Designing a minibinder against a TPA1/OFD1 domain protein

Target sequence: MTLLSFLGAKIKDPFHHALQENALSDVDSEILLSWLESDAPWNLKIAEFYQQYEFNFKGLELPDSIARIFSKESISGIKEDIEQLFLVELSDKVDISAHKLIKNQSIEMHNDFVPRQETHRVLIQLNRGWVDANGGVLMIFFDSTPGNVSSSFMPLHNTAFAFEISPRSFHAVSTINSGERFTIVLSFFKAEK

Starting binder sequence: GLTKEEWIRKIKENAYAIFNGFPVKELSDFYMAKNYLDVVLGHFKREIRRDKDLTEEDKKYLIEQAEKIADEVLKKYEKEAKENAASQ

Predicted starting complex, target first:
């Protein structure tokens, strides 16, 4: 059984993306959120366009309950869903990380594009009772002009956002005004020929 | 690089594009507008800080102007939200 399924339609504009509600079972979403809230090994990262707490799953000894959620079978299922949705062949490489933004943290506009690197990303949001007053709204844009907004997405609990990373994949996350904004990030890489 | 006047014009265009593109139908739209203006403001602060042709005094002035412009647009959203609530 896959961790999540993108059975809905891909949206092409302003760049290729898709949304999925109820990304995980209710039980798994609560197990994961509880771990992120209490036991996860957060490290502060300071970069040019953001500050956030983060860590990578690589080399980490995961609790059995978390490891089950991100089993090889679950990851393979997500990979296949992304391949089908975006009509792409992905390599077996996958990176999994977690992000946390707290008050006064944000992610400024960027596109994440680096040639021959990560090509597709899945964000899984794990946030209790999030409202727009909390901030932390994901916004996507038609181009690098921040007034040219296309859509915005609240980081509602147990929702997922998948997208193709390209020179046009401009996005940002607004400043957190209150609460802890948790995101699991799965990074996929287009297969080389 | 851009002159101070060109920076101000660009900031105004982007901030007012949000106001013109997202009419306020209910109070929750006002809170979304705040998030959007925050992103516009953050973007221009970053680009101004990176502009090698600006003095530090010019950067400070422009960041203050960007904040004033965002506040002006937000006040227009707040006024529209109150008017729409009163008409319902």
């Amino acid at each position: 059984m896959t961790l999540l399924s993108f059975l809905g339609a891909k949206i092409k504009d302003p760049f290729h993306h898709a949304l999925q509600e109820n990304a995980l079972s209710d039980v798994d979403s609560e197990i994961l959120l509880s771990w992120l809230e209490s036991d996860a090994p957060w490290n502060l990262k300071i970069a040019e366009f953001y500050q956030q707490y983060e860590f990578n799953f690589k080399g980490l000894e995961l609790p059995d309950s978390i490891a089950r959620i991100f089993s090889k079978e679950s990851i393979s299922g997500i990979k296949e869903d992304i391949e089908q949705l975006f009509l792409v062949e992905l390599s077996d490489k996958v990176d999994i990380s977690a992000h946390k933004l707290i008050k006064n943290q944000s992610i400024e506009m960027h596109n994440d594009f680096v040639p021959r690197q990560e090509t597709h990303r899945v964000l899984i949001q794990l946030n209790r009772g999030w409202v727009d007053a909390n901030g932390g709204v994901l916004m996507i844009f038609f181009d690098s002009t921040p007034g040219n907004v296309s859509s915005s997405f609240m980081p509602l609990h147990n929702t997922a956002f998948a997208f193709e990373i390209s020179p046009r994949s401009f996005h940002a996350v607004s400043t957190i005004n209150s609460g802890e904004r948790f995101t699991i990030v799965l990074s996929f890489f287009k297969a080389e020929k | 690089g851009l002159t101070k006047e060109e920076w101000i014009r660009k900031i105004k265009e982007n901030a007012y594009a949000i106001f013109n593109g997202f009419p306020v139908k209910e109070l929750s739209d006002f809170y979304m507008a705040k998030n959007y203006l925050d992103v516009v403001l953050g973007h221009f602060k970053r680009e101004i800080r990176r502009d090698k042709d600006l003095t530090e005094e010019d950067k400070k002035y422009l960041i203050e102007q960007a904040e004033k412009i965002a506040d002006e647009v937000l006040k227009k959203y707040e006024k529209e939200a109150k008017e729409n609530a009163a008409s319902q």

The target is a prolyl 3,4-dihydroxylase TPA1/OFD1 N-terminal domain-containing protein from Pseudomonadota. Its site includes a largely nonpolar strand surface (V137, M139, F141, A172), a loop bearing P146 and G147, and polar groups such as E48, E108, D132, S174 and T175. The 88-residue binder lays helix 2 across this site, while helix 1 meets the P146 loop.

Each effect below rests on a computed score for a predicted complex, so neither structures nor outcomes are measured. Every round alters the running best, initially the starting binder, and replacements are carried forward only when the variant scores above it.

1. The replacements are N to M at position 14, M to F at 32, Y to N at 36 and R to Y at 46. On the target, the old residues touch P146/G147, V137/M154, M139/S152 and F49/E108/M109, respectively. Predicted affinity is far lower. The binder cannot be placed reliably, and with several anchors altered together, none can be singled out.

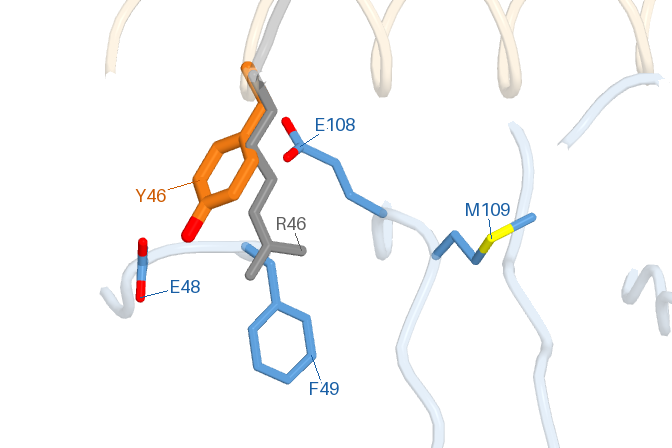
R to Y at position 46, overlaid on the earlier pose, with the old side chain gray, the new one orange and target E48, F49, E108 and M109 blue. Here and below, any dashes link polar atoms that lie close in one sampled model; a bond that most other predictions lack is treated as absent in the text.

2. This round changes N to H at position 14 and Y to N at 31. Binder N14 hydrogen-bonds to the target's G147 backbone, and Y31 rests against target D132. The variant scores far below the running best. The histidine only grazes target P146, while the new asparagine meets target D132 and A133. Binder A17, F22 and M32 also lose contacts, suggesting a wider loosening.

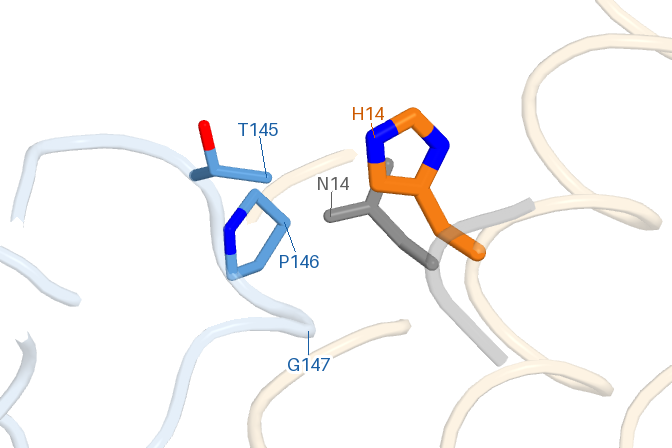
N to H at position 14, beside target T145, P146 and G147.

3. The replacement is H to F at position 43, where histidine lies against target P146. It is predicted to boost binding and joins the running best. Phenylalanine keeps the proline contact and also reaches target M109. A larger, nonpolar ring probably suits these two hydrophobic neighbours better than imidazole does.

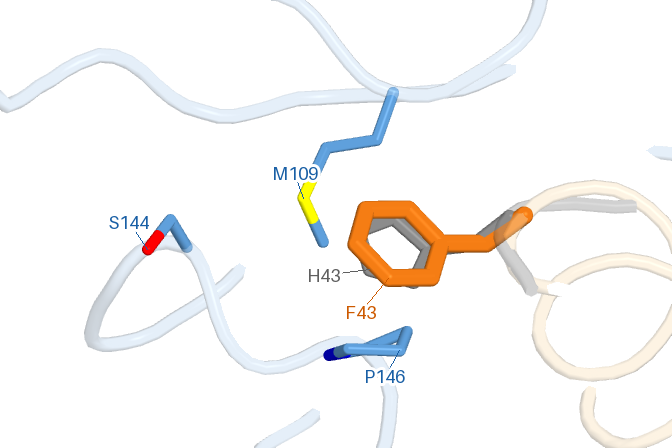
H to F at position 43, with target M109, S144 and P146.

4. The replacements are S to A at position 28, Y to H at 31, V to T at 40 and R to V at 50. The serine grazes target D132, the tyrosine touches it, the valine meets target P146, and the arginine pairs with target E48. The result is far inferior by the score. That salt bridge disappears, and binder N14 releases the target loop. Either loss may matter, despite a new bridge from binder R49 to target E108.

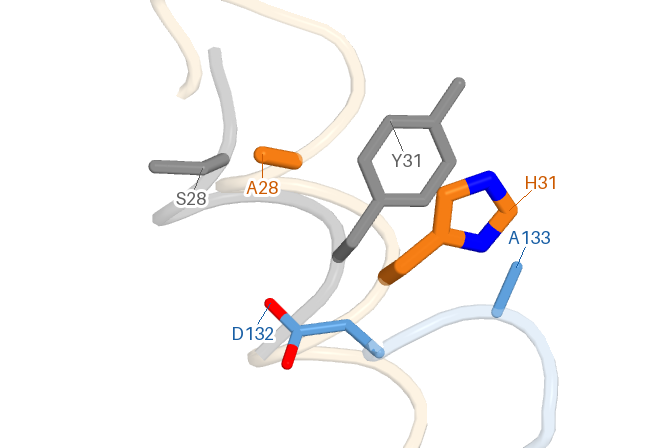
Y to H at position 31 and S to A at 28, near target D132 and A133.

5. This round changes N to F at position 14, S to R at 28, M to Q at 32 and V to Y at 40. The old residues meet target P146/G147, D132 (marginally), V137/M154 and P146, respectively. Predicted affinity is lower. Binder R28 gains a salt bridge to target D132 and Y40 a hydrogen bond to the target's P146 backbone, but binder F14 and Q32 give up their predecessors' contacts. The losses seem to outweigh the gains.

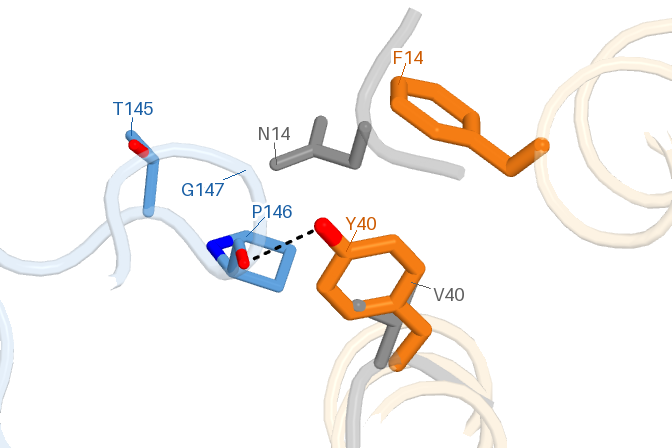
V to Y at position 40 and N to F at 14, with target T145, P146 and G147.

6. The replacement is Y to F at position 36. In the running best, tyrosine touches target M139, V149 and S152, hydrogen-bonding to the last. The score is essentially unchanged, so tyrosine stays. Phenylalanine still covers target M139 and S152, which suggests that the hydroxyl is dispensable.

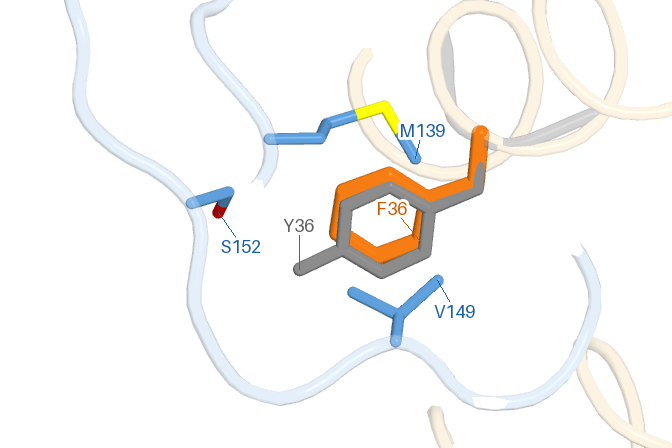
Y to F at position 36, beside target M139, V149 and S152.

7. Next comes N to E at position 35, where asparagine touches target V137 and hydrogen-bonds to target S174 and the D132 backbone. This is predicted to diminish binding greatly. Glutamate retains the V137 and S174 interactions but loses the backbone bond. A likely reason is that an amide can donate a hydrogen bond, whereas a carboxylate cannot and is also costly to bury.

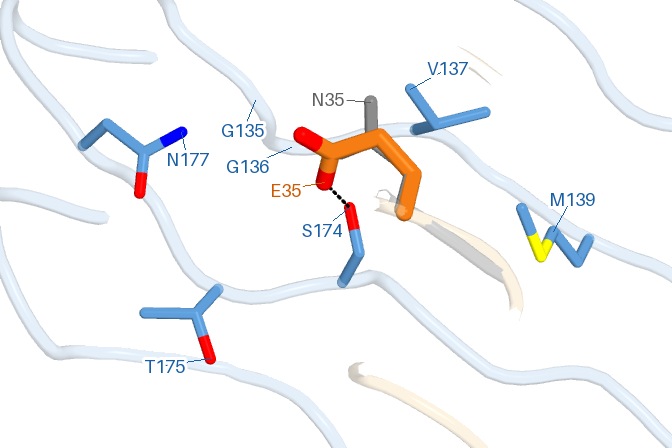
N to E at position 35, among target residues including V137, S174 and T175.

8. The replacements are D to Y at position 38 and F to D at 44. The original aspartate hydrogen-bonds to both backbone and side chain of target T175, and the phenylalanine lies on target P146. The variant scores far below the running best. Its placement is uncertain; removing either the polar anchor or the nonpolar cover could be responsible.

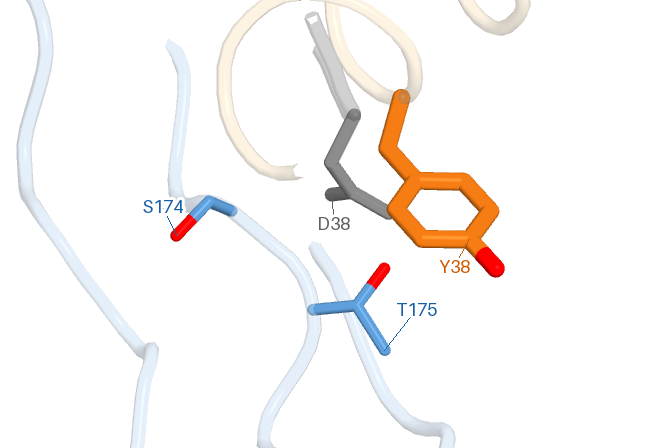
D to Y at position 38, near target S174 and T175.

9. This round changes Y to E at position 16, D to E at 29, Y to D at 31 and Y to F at 36. The first two lack stable target contacts, the third touches target D132, and the fourth meets target M139, V149 and S152. Predicted affinity is higher, and all four are carried forward. Binder D31 touches target D132 and A133, and binder M32 now reaches D132 too. These contacts do not readily explain the gain, particularly with two aspartates adjacent, and F36 alone was neutral in round 6.

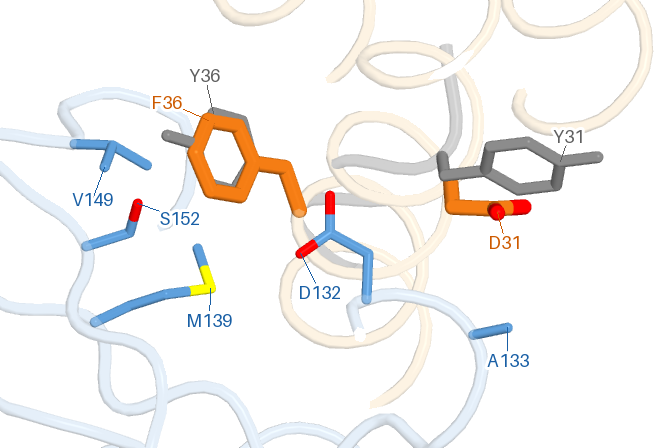
Y to F at position 36 and Y to D at 31, with target D132, A133, M139, V149 and S152.

10. The replacements are S to Y at position 28 and V to F at 39. The serine only brushes target D132, while the valine sits among target M139, F141, A172 and S174. By the score, the variant is far inferior. No dependable binding arrangement emerges. Phenylalanine may be too bulky for the valine's niche, although its effect is not isolated.

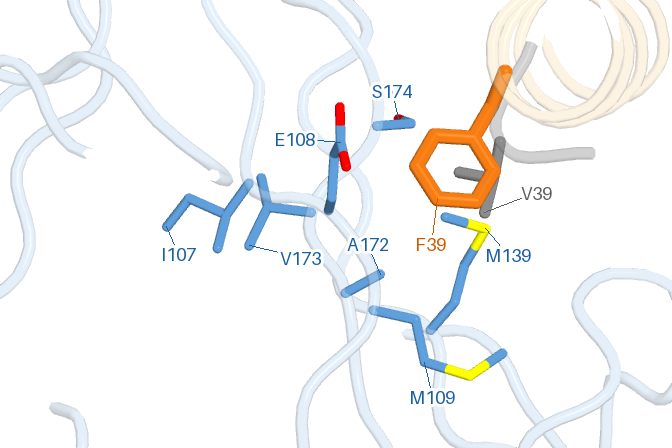
V to F at position 39, among target residues including M109, M139, A172 and S174.

11. Here the changes are A to N at position 17 and F to V at 44, whose old side chains touch target G147 and P146, respectively. Predicted affinity is much lower. The complex is too uncertain to read contacts from. Crowding near the glycine and reduced cover of the proline are both plausible causes.

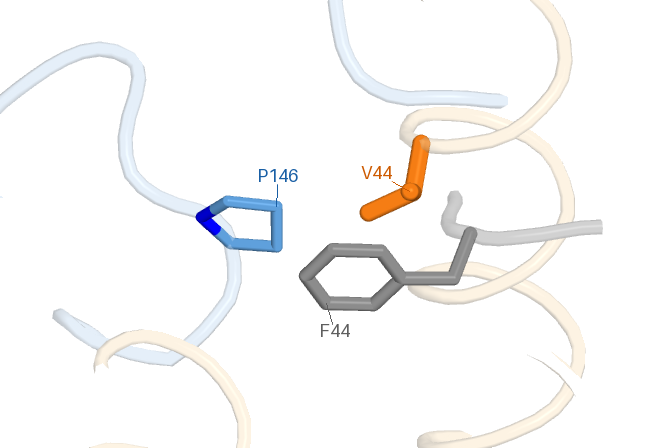
F to V at position 44, beside target P146.

12. This round changes N to Q at position 14 and D to T at 38, the hydrogen-bond partners of target G147 and T175. The pair is predicted to diminish binding sharply. Glutamine keeps the G147 bond but leans on target T145 instead of P146, and threonine touches T175 without hydrogen-bonding. Binder D31 also loses its contacts. Exact side-chain reach may matter at one or both positions.

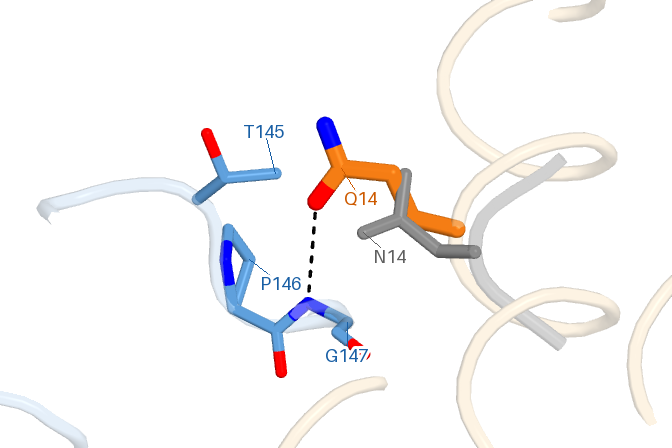
N to Q at position 14, with target T145, P146 and G147.

13. The replacement is F to D at position 43, where the ring spans target M109 and P146. It scores far below the running best, and the binder has no trustworthy placement. Together with round 3, this suggests a preference for nonpolar bulk, which a short, charged side chain cannot supply.

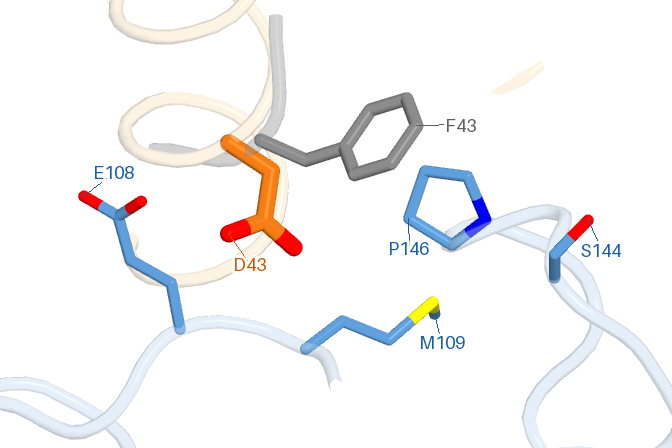
F to D at position 43, overlaid on the earlier pose, with target E108, M109, S144 and P146.

14. Next is V to R at position 40, another contact with target P146. Predicted affinity is far lower. Arginine still touches the proline, but binder N14 loses its hold on the loop, while binder R49 pairs with target E108, both as in round 4. Valine may help the loop sit where N14 can reach it.

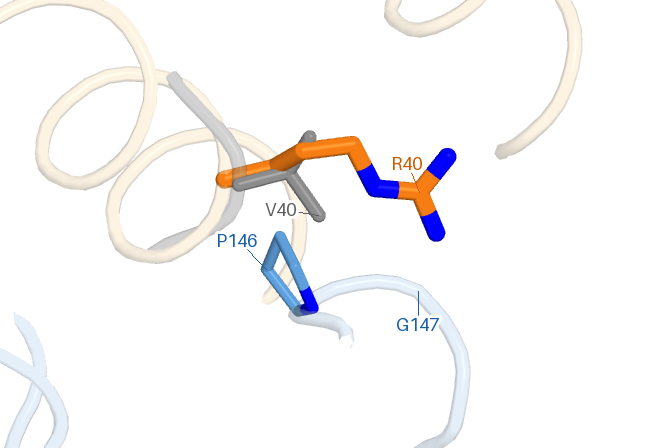
V to R at position 40, beside target P146 and G147.

15. The replacement is F to Y at position 22, a binder loop residue touching target V149. The variant scores about level with the running best and is not kept. Tyrosine makes no lasting target contact, so this interaction probably contributes little.

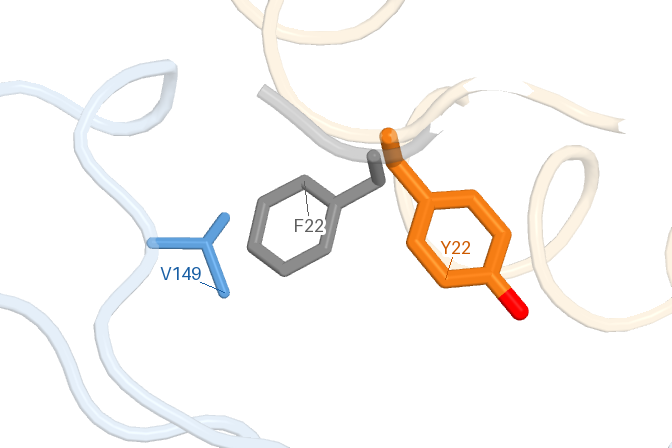
F to Y at position 22, near target V149.

16. This round changes V to S at position 24, in a loop, and A to I at 70, in helix 3. Neither old residue holds a stable target contact. The variant is superior by the score and becomes the running best. The new residues also lack such contacts, and binder F22 leaves target V149, so the interface offers no explanation. An effect on the binder's own fold is possible.

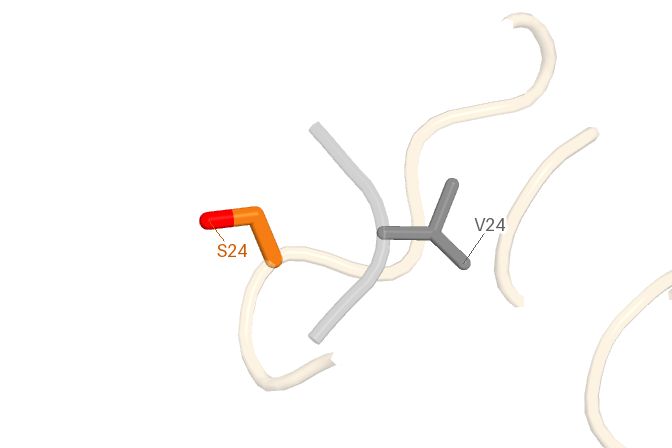
V to S at position 24, with no target residue close enough to draw.

The overall best design combines the replacements of rounds 3, 9 and 16 and scores far above the start, with a confidently predicted interface.

Final binder sequence: GLTKEEWIRKIKENAEAIFNGFPSKELSEFDMAKNFLDVVLGFFKREIRRDKDLTEEDKKYLIEQAEKIIDEVLKKYEKEAKENAASQ

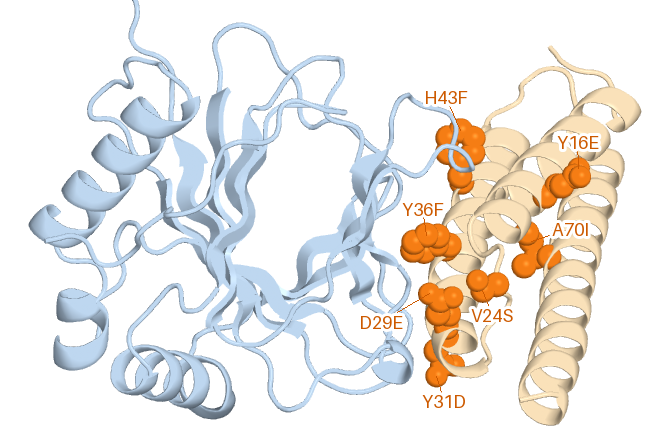
The final complex, with the target pale blue, the binder pale orange and side chains that differ from the start as orange spheres.

For this target, the predictions favor a helix with a closely fitted nonpolar face. Binder V39 sits compactly on the strands, flanked by M32 and an aromatic residue at 36, either F or Y. Binder V40, F43 and F44 surround target P146, and F43, which also reaches target M109, is the only gain traced to a single replacement.

Around that face, the predictions favor short polar side chains that bond to the target's backbone: binder N14 to G147, N35 to D132 and D38 to T175. Binder R46 and R50 keep salt bridges to target E108 and E48. Of these polar positions, only 35 was tested alone. The clearest things to avoid are glutamate at 35, arginine at 40 and aspartate at 43. Combined replacements also caution, less firmly, against enlarging 39, shrinking 44 or giving up those backbone hydrogen bonds for new salt bridges.